# Fitting a minibinder to a MafI family immunity protein

The binder covers a largely helical surface on a MafI family immunity protein from Escherichia, where acidic side chains lie among exposed aromatic and other nonpolar groups. All structures and binding changes here are computed, not measured.

Target sequence: MMTTATGIELKEFGENFHDRLSEDELNYALSYIDFGEEPLAFEILCDYICENDLVITKSEYEHLCSF

Starting binder, 94 residues: MDLFRRVESMGISEEDRDEYFRRYIRFLERNFEGVKPGSLEERLESELIMARYVLVREVSLVERFPERSPSLADRALERAIEHAERIRELEEIL

Predicted complex (target, then binder):
Amino acid sequence: MMTTATGIELKEFGENFHDRLSEDELNYALSYIDFGEEPLAFEILCDYICENDLVITKSEYEHLCSF
Amino acid sequence: MDLFRRVESMGISEEDRDEYFRRYIRFLERNFEGVKPGSLEERLESELIMARYVLVREVSLVERFPERSPSLADRALERAIEHAERIRELEEIL
């Protein structure tokens, strides 16, 4: 089983960022989930959010903290 | 290369990873509220700390992923080079 419940949630969360992050950035971060590396995917997604100075909603912030 | 050897000397422990994560989440909290961190120097120091962590992680991925996914390893190398250059720039400023 390469995909966990956490991995599914993280992929769904990341899909909300297609209009704010490039496809290349999202693919790099989220592909680690397919290799069972959910913590890496989470860290890289957070890196991109910070590096691109994205403004996120409070709901998105709370969701990030839940992982 | 010089940067990869420097990265090896930095090391990352589980305690460092947890501290990085807490600082990162706090940084995101400030961004969604529209509040910038204190002075420019404080922002650049934060960026340097985070870039060092990212460099170490991406270099480890360059080593871990070639057999599992050459494309992810190539992307990790690109990110490592980018962050190494940014670190060099920040160290000259600070």

Binder helix 2 lies against the target's C46, C50 and Y61. Helices 3 and 4 cover its Y28, Y32 and F35 and bring arginines to its E37, E43, D47 and E51. Each round mutates the working design, the best binder so far.

## Round 1

Assuming the binder acquires F27W+Y53R+E58D+R75M, the complex is predicted to be less stable. W27 still rests on target C50, but R53 and the shorter D58 lose their predecessors' hydrogen bonds to target E43 and Y28. M75 keeps target Y28 but releases D24. These lost polar contacts may explain the decline, and the starting design stays.

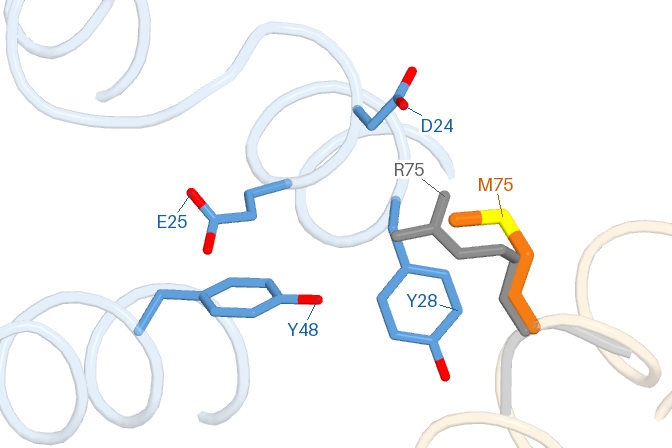
Close-up of R75M near target D24, E25, Y28 and Y48, with the old side chain gray, the new one orange and target residues blue. These views use one predicted model apiece and draw its polar contacts as dashes; the text counts only contacts that most of the models share.

## Round 2

L72Y+R79Y seems to diminish predicted affinity. In helix 4, Y72 shifts from the target's Y32 and F35 toward N27. Y79 hydrogen-bonds to target E51, but as a neutral residue cannot replace arginine's salt bridges to D47 and E51. Neither mutation is kept.

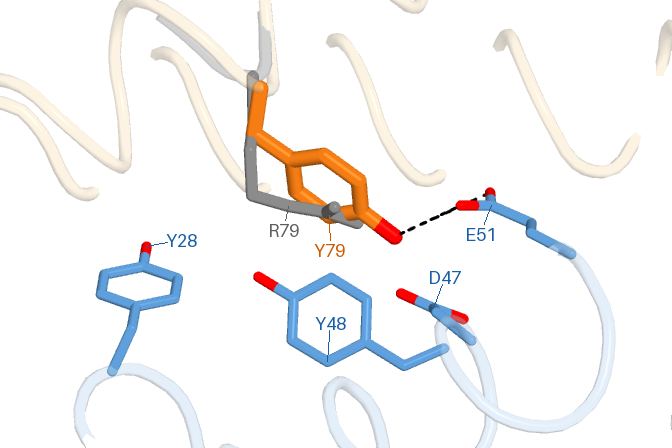
Close-up of R79Y with target Y28, D47, Y48 and E51.

## Round 3

With F21L+I25G in place, modelled binding is about the same as for the working design. Neither residue at binder position 21 makes steady contact, and G25 all but loses isoleucine's contact with target Y61, suggesting that this packing contributes little. The working design is unchanged.

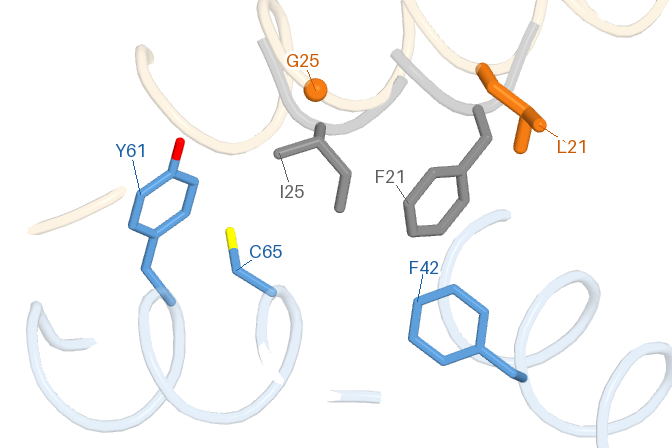
Close-up of I25G and F21L with target F42, Y61 and C65.

## Round 4

Once the binder acquires Y24M+I25N+F32A+S39T, the complex is expected to be more stable. In helix 2, N25 adds a hydrogen bond to target Y61, and A32 retains target I56 and Y61 while leaving K58. M24 gives up target C50 and a backbone hydrogen bond to C46, but still packs on C46, now joined by binder L28. Loop residue T39 makes no steady contact.

Smaller side chains may let the helix seat better, though no single mutation can be credited. This becomes the working design.

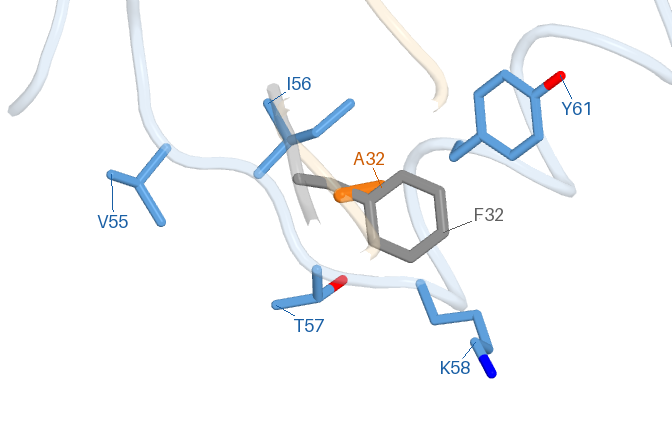
Close-up of F32A with target V55, I56, T57, K58 and Y61.

## Round 5

A32Y+R79H appears to lower computed affinity. The binder's new tyrosine extends to target T57 and K58, while H79 keeps its contacts with target Y28 and Y48 but loses the salt bridges to D47 and E51. The added packing may not repay the lost charge pairing, or may itself crowd the site. Both are dropped.

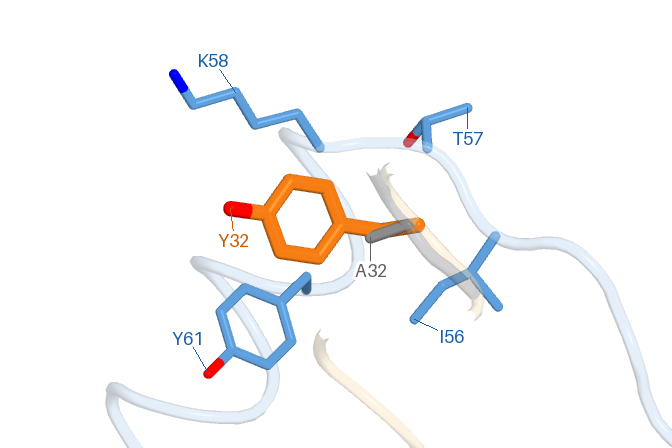
Close-up of A32Y with target I56, T57, K58 and Y61.

## Round 6

With L72I+R79L, predicted binding is weaker than for the working design. The beta-branched I72 retains target Y32 and F35 but loses Y28 and S31. L79 touches only target Y28, leaving the nearby carboxylates without their arginine partner, a plausible cost. The pair is discarded.

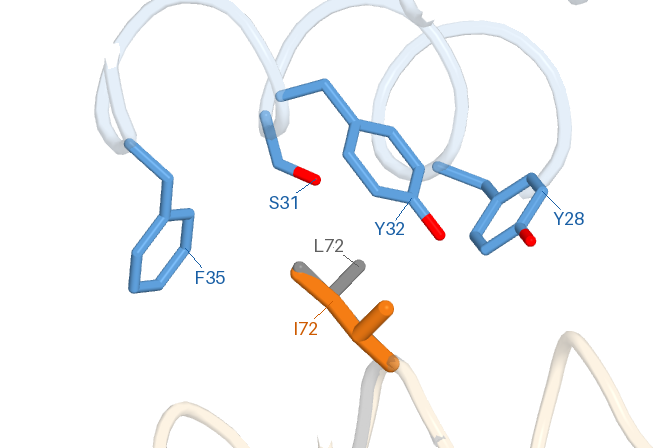
Close-up of L72I with target Y28, S31, Y32 and F35.

## Round 7

If the binder takes on R17K+L61N+R68I+S69H, the modelled complex is less stable. K17 only grazes target E43, where arginine formed a salt bridge, and I68 abandons target F35 and E37. N61 gains a hydrogen bond to target Y32, and H69 stays on F35. The lost arginine contacts are a likely cause, and nothing is carried forward.

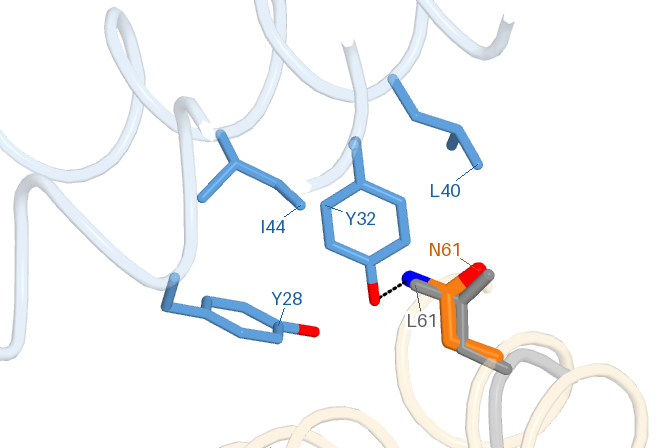
Close-up of L61N with target Y28, Y32, L40 and I44.

## Round 8

K36R+L72N seems to enhance predicted affinity. N72 releases target F35 but keeps Y28 and Y32, and its amide hydrogen-bonds to S31, which leucine could only pack against. A small polar group may suit this spot beside a hydroxyl. Loop residue R36 has no steady contact here, but binder R43 gains a salt bridge to target D53, so the benefit could have several sources. Both mutations enter the working design.

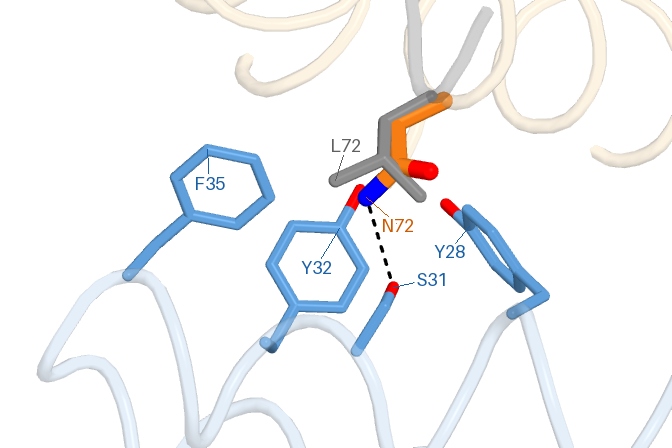
Close-up of L72N with target Y28, S31, Y32 and F35.

## Round 9

With Y20H+R75E in place, binding is computed to be weaker than for the working design. H20 preserves tyrosine's contacts with target E43 and D47. E75 loses the hydrogen bond to target Y48 and brings negative charge to an acidic surface, probably an unfavorable match. Binder R17 and R79 also lose salt bridges to target E43 and D47, respectively. The pair is set aside.

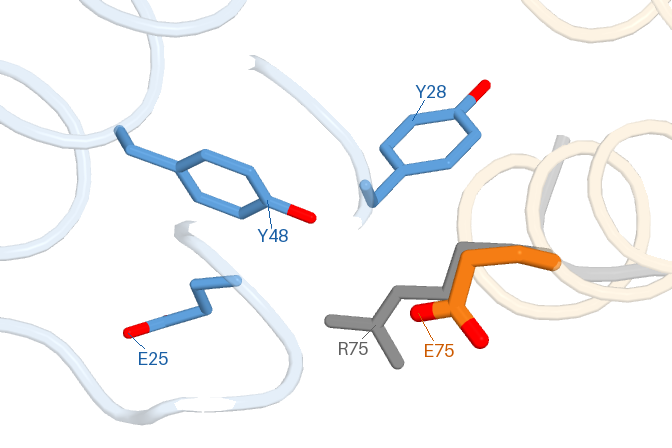
Close-up of R75E with target E25, Y28 and Y48.

## Round 10

Assuming the binder acquires L28K+A32L+E58M+R79Y, the complex is predicted to be far less stable. No reliable binding pose emerges, so the new contacts are unknown. Binder L28 had nestled among target C46, I49, C50, Y61 and L64, where burying a lysine's charge would likely be costly. The other mutations enlarge A32 and remove polar partners of target Y28, D47 and E51. None is kept.

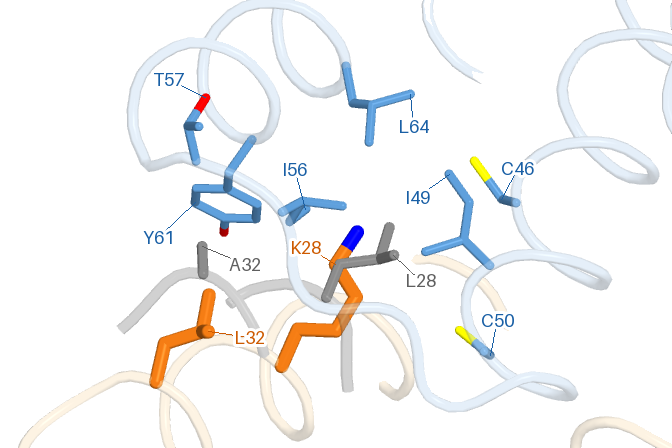
Close-up of L28K and A32L, with the variant laid onto the earlier design's pose, near target C46, I49, C50, Y61 and L64.

## Round 11

R57Q+R79H appears to reduce predicted affinity sharply. In helix 3, R57 paired with target E43 and D47, whereas Q57 scarcely reaches E43. H79 again forgoes the salt bridges to target D47 and E51. The decline exceeds that of round 5, which also included R79H, hinting that R57 matters greatly, although the backgrounds differ. Both arginines stay.

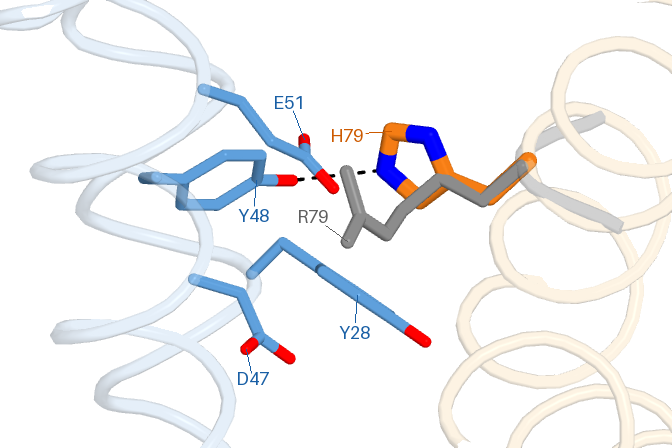
Close-up of R79H with target Y28, D47, Y48 and E51.

## Round 12

With F27V+F65Y, modelled binding is stronger than for the working design. V27 still meets target C50, and Y65 keeps an aromatic ring against target Y32 and F35. A few polar contacts elsewhere disappear, so the contacts do not explain the gain. Both mutations are carried forward.

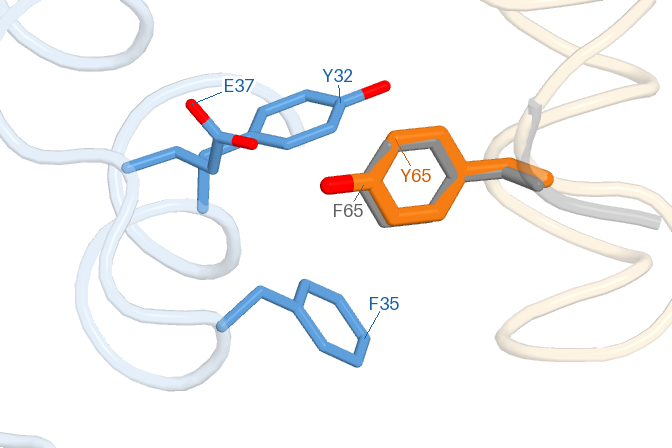
Close-up of F65Y with target Y32, F35 and E37.

## Round 13

Should the binder acquire Y53L+E58D+L61F+R79A, the complex is expected to be much less stable. No pose can be assigned with confidence. The original residues supplied hydrogen bonds to target E43 and Y28, packing on Y32 and L40, and a salt bridge to E51. Disturbing these together may be too much, and the set is rejected.

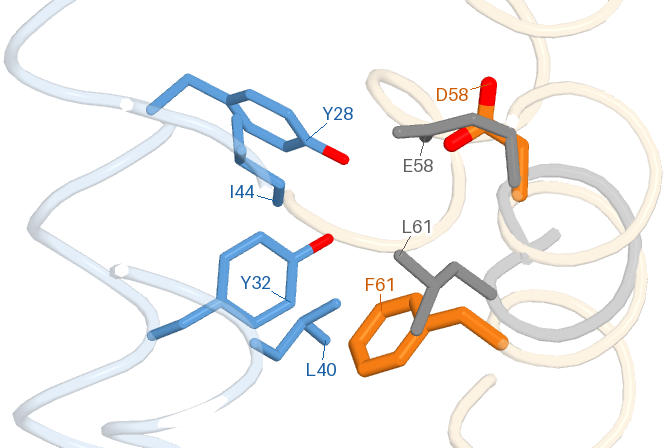
Close-up of L61F and E58D with target Y28, Y32, L40 and I44.

## Round 14

V54K+R75M seems to leave predicted affinity intact. In helix 3, V54 only brushed target D47, whereas K54 packs against it and forms a salt bridge to E51. M75 stays on target Y28 but loses the hydrogen bond to Y48, and binder H83 loses its bond to E51. Gains and losses may cancel, and the working design stands.

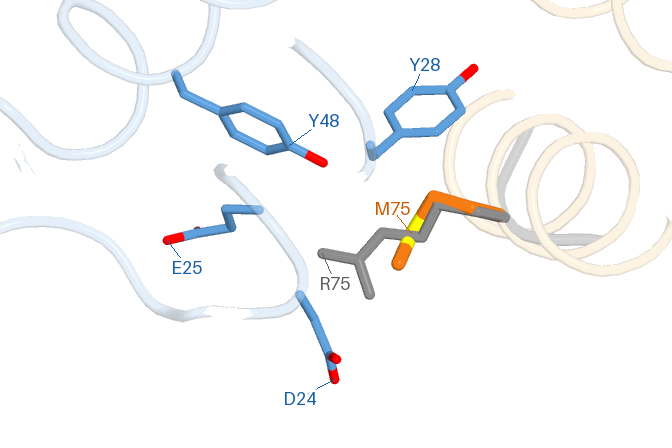
Close-up of R75M with target D24, E25, Y28 and Y48.

## Round 15

With N31Q+R57H in place, predicted binding is far weaker than for the working design. The longer Q31 hydrogen-bonds to the target backbone at I49 and L54 but loses the main-chain bond to I56. H57 forms neither of arginine's salt bridges to target E43 and D47, and binder E58 leaves target Y28. The echo of round 11 points toward R57, without clearing N31Q. Neither mutation is adopted.

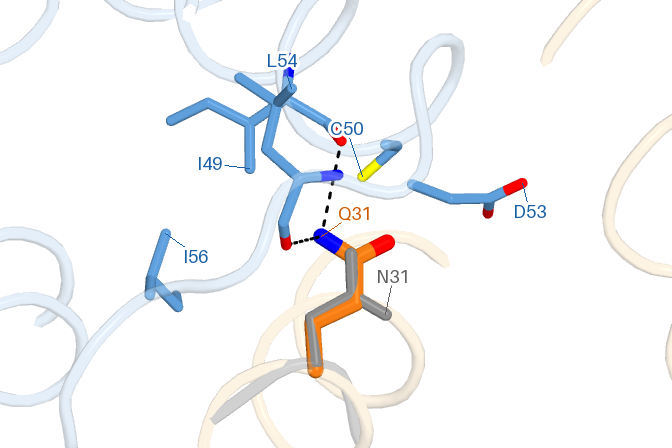
Close-up of N31Q with target I49, C50, D53, L54 and I56.

## Round 16

Assuming the binder acquires L28M+Y53I+Y65L+R75L, the computed complex is far less stable. M28 loses target C50 and L64, I53 leaves target E43, L65 releases target F35, and L75 cannot hydrogen-bond to target Y48. The damage is probably spread across the interface, and the working design is retained.

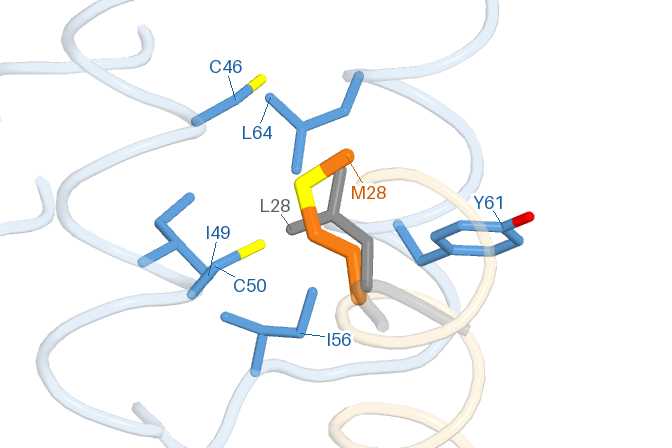
Close-up of L28M with target C46, I49, C50, I56, Y61 and L64.

## What this target asks of a binder

The best design comes from round 12 and carries Y24M+I25N+F27V+F32A+K36R+S39T+F65Y+L72N. It is predicted to bind far better than the start, with a confidently modelled interface.

Final binder: MDLFRRVESMGISEEDRDEYFRRMNRVLERNAEGVRPGTLEERLESELIMARYVLVREVSLVERYPERSPSNADRALERAIEHAERIRELEEIL

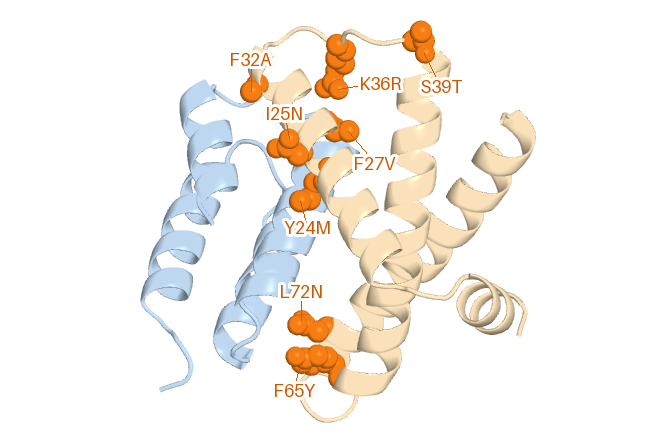
The whole final complex, with the target pale blue, the binder pale orange and side chains that differ from the start as orange spheres.

Because mutations came in groups, preferences at single positions are inferences. The predictions favor arginine at binder positions 57 and 79, facing the target's E43, D47 and E51. Every variant replacing either fares worse, especially those replacing R57. Binder Y53 and E58 appear to support them by hydrogen-bonding to target E43 and Y28.

Along helix 2, the predictions favor leucine at 28 in the target's nonpolar patch around C46 and C50, a small residue at 32, and asparagines at 25 and 31 to meet target Y61 and the L54 backbone. Against the target's Y28, Y32 and F35, they favor leucine at 61, an aromatic ring at 65 and a small hydrogen-bonding residue at 72, beside target S31.

They argue against burying charge at binder position 28, adding negative charge at 75, or trading the central salt bridges for neutral packing.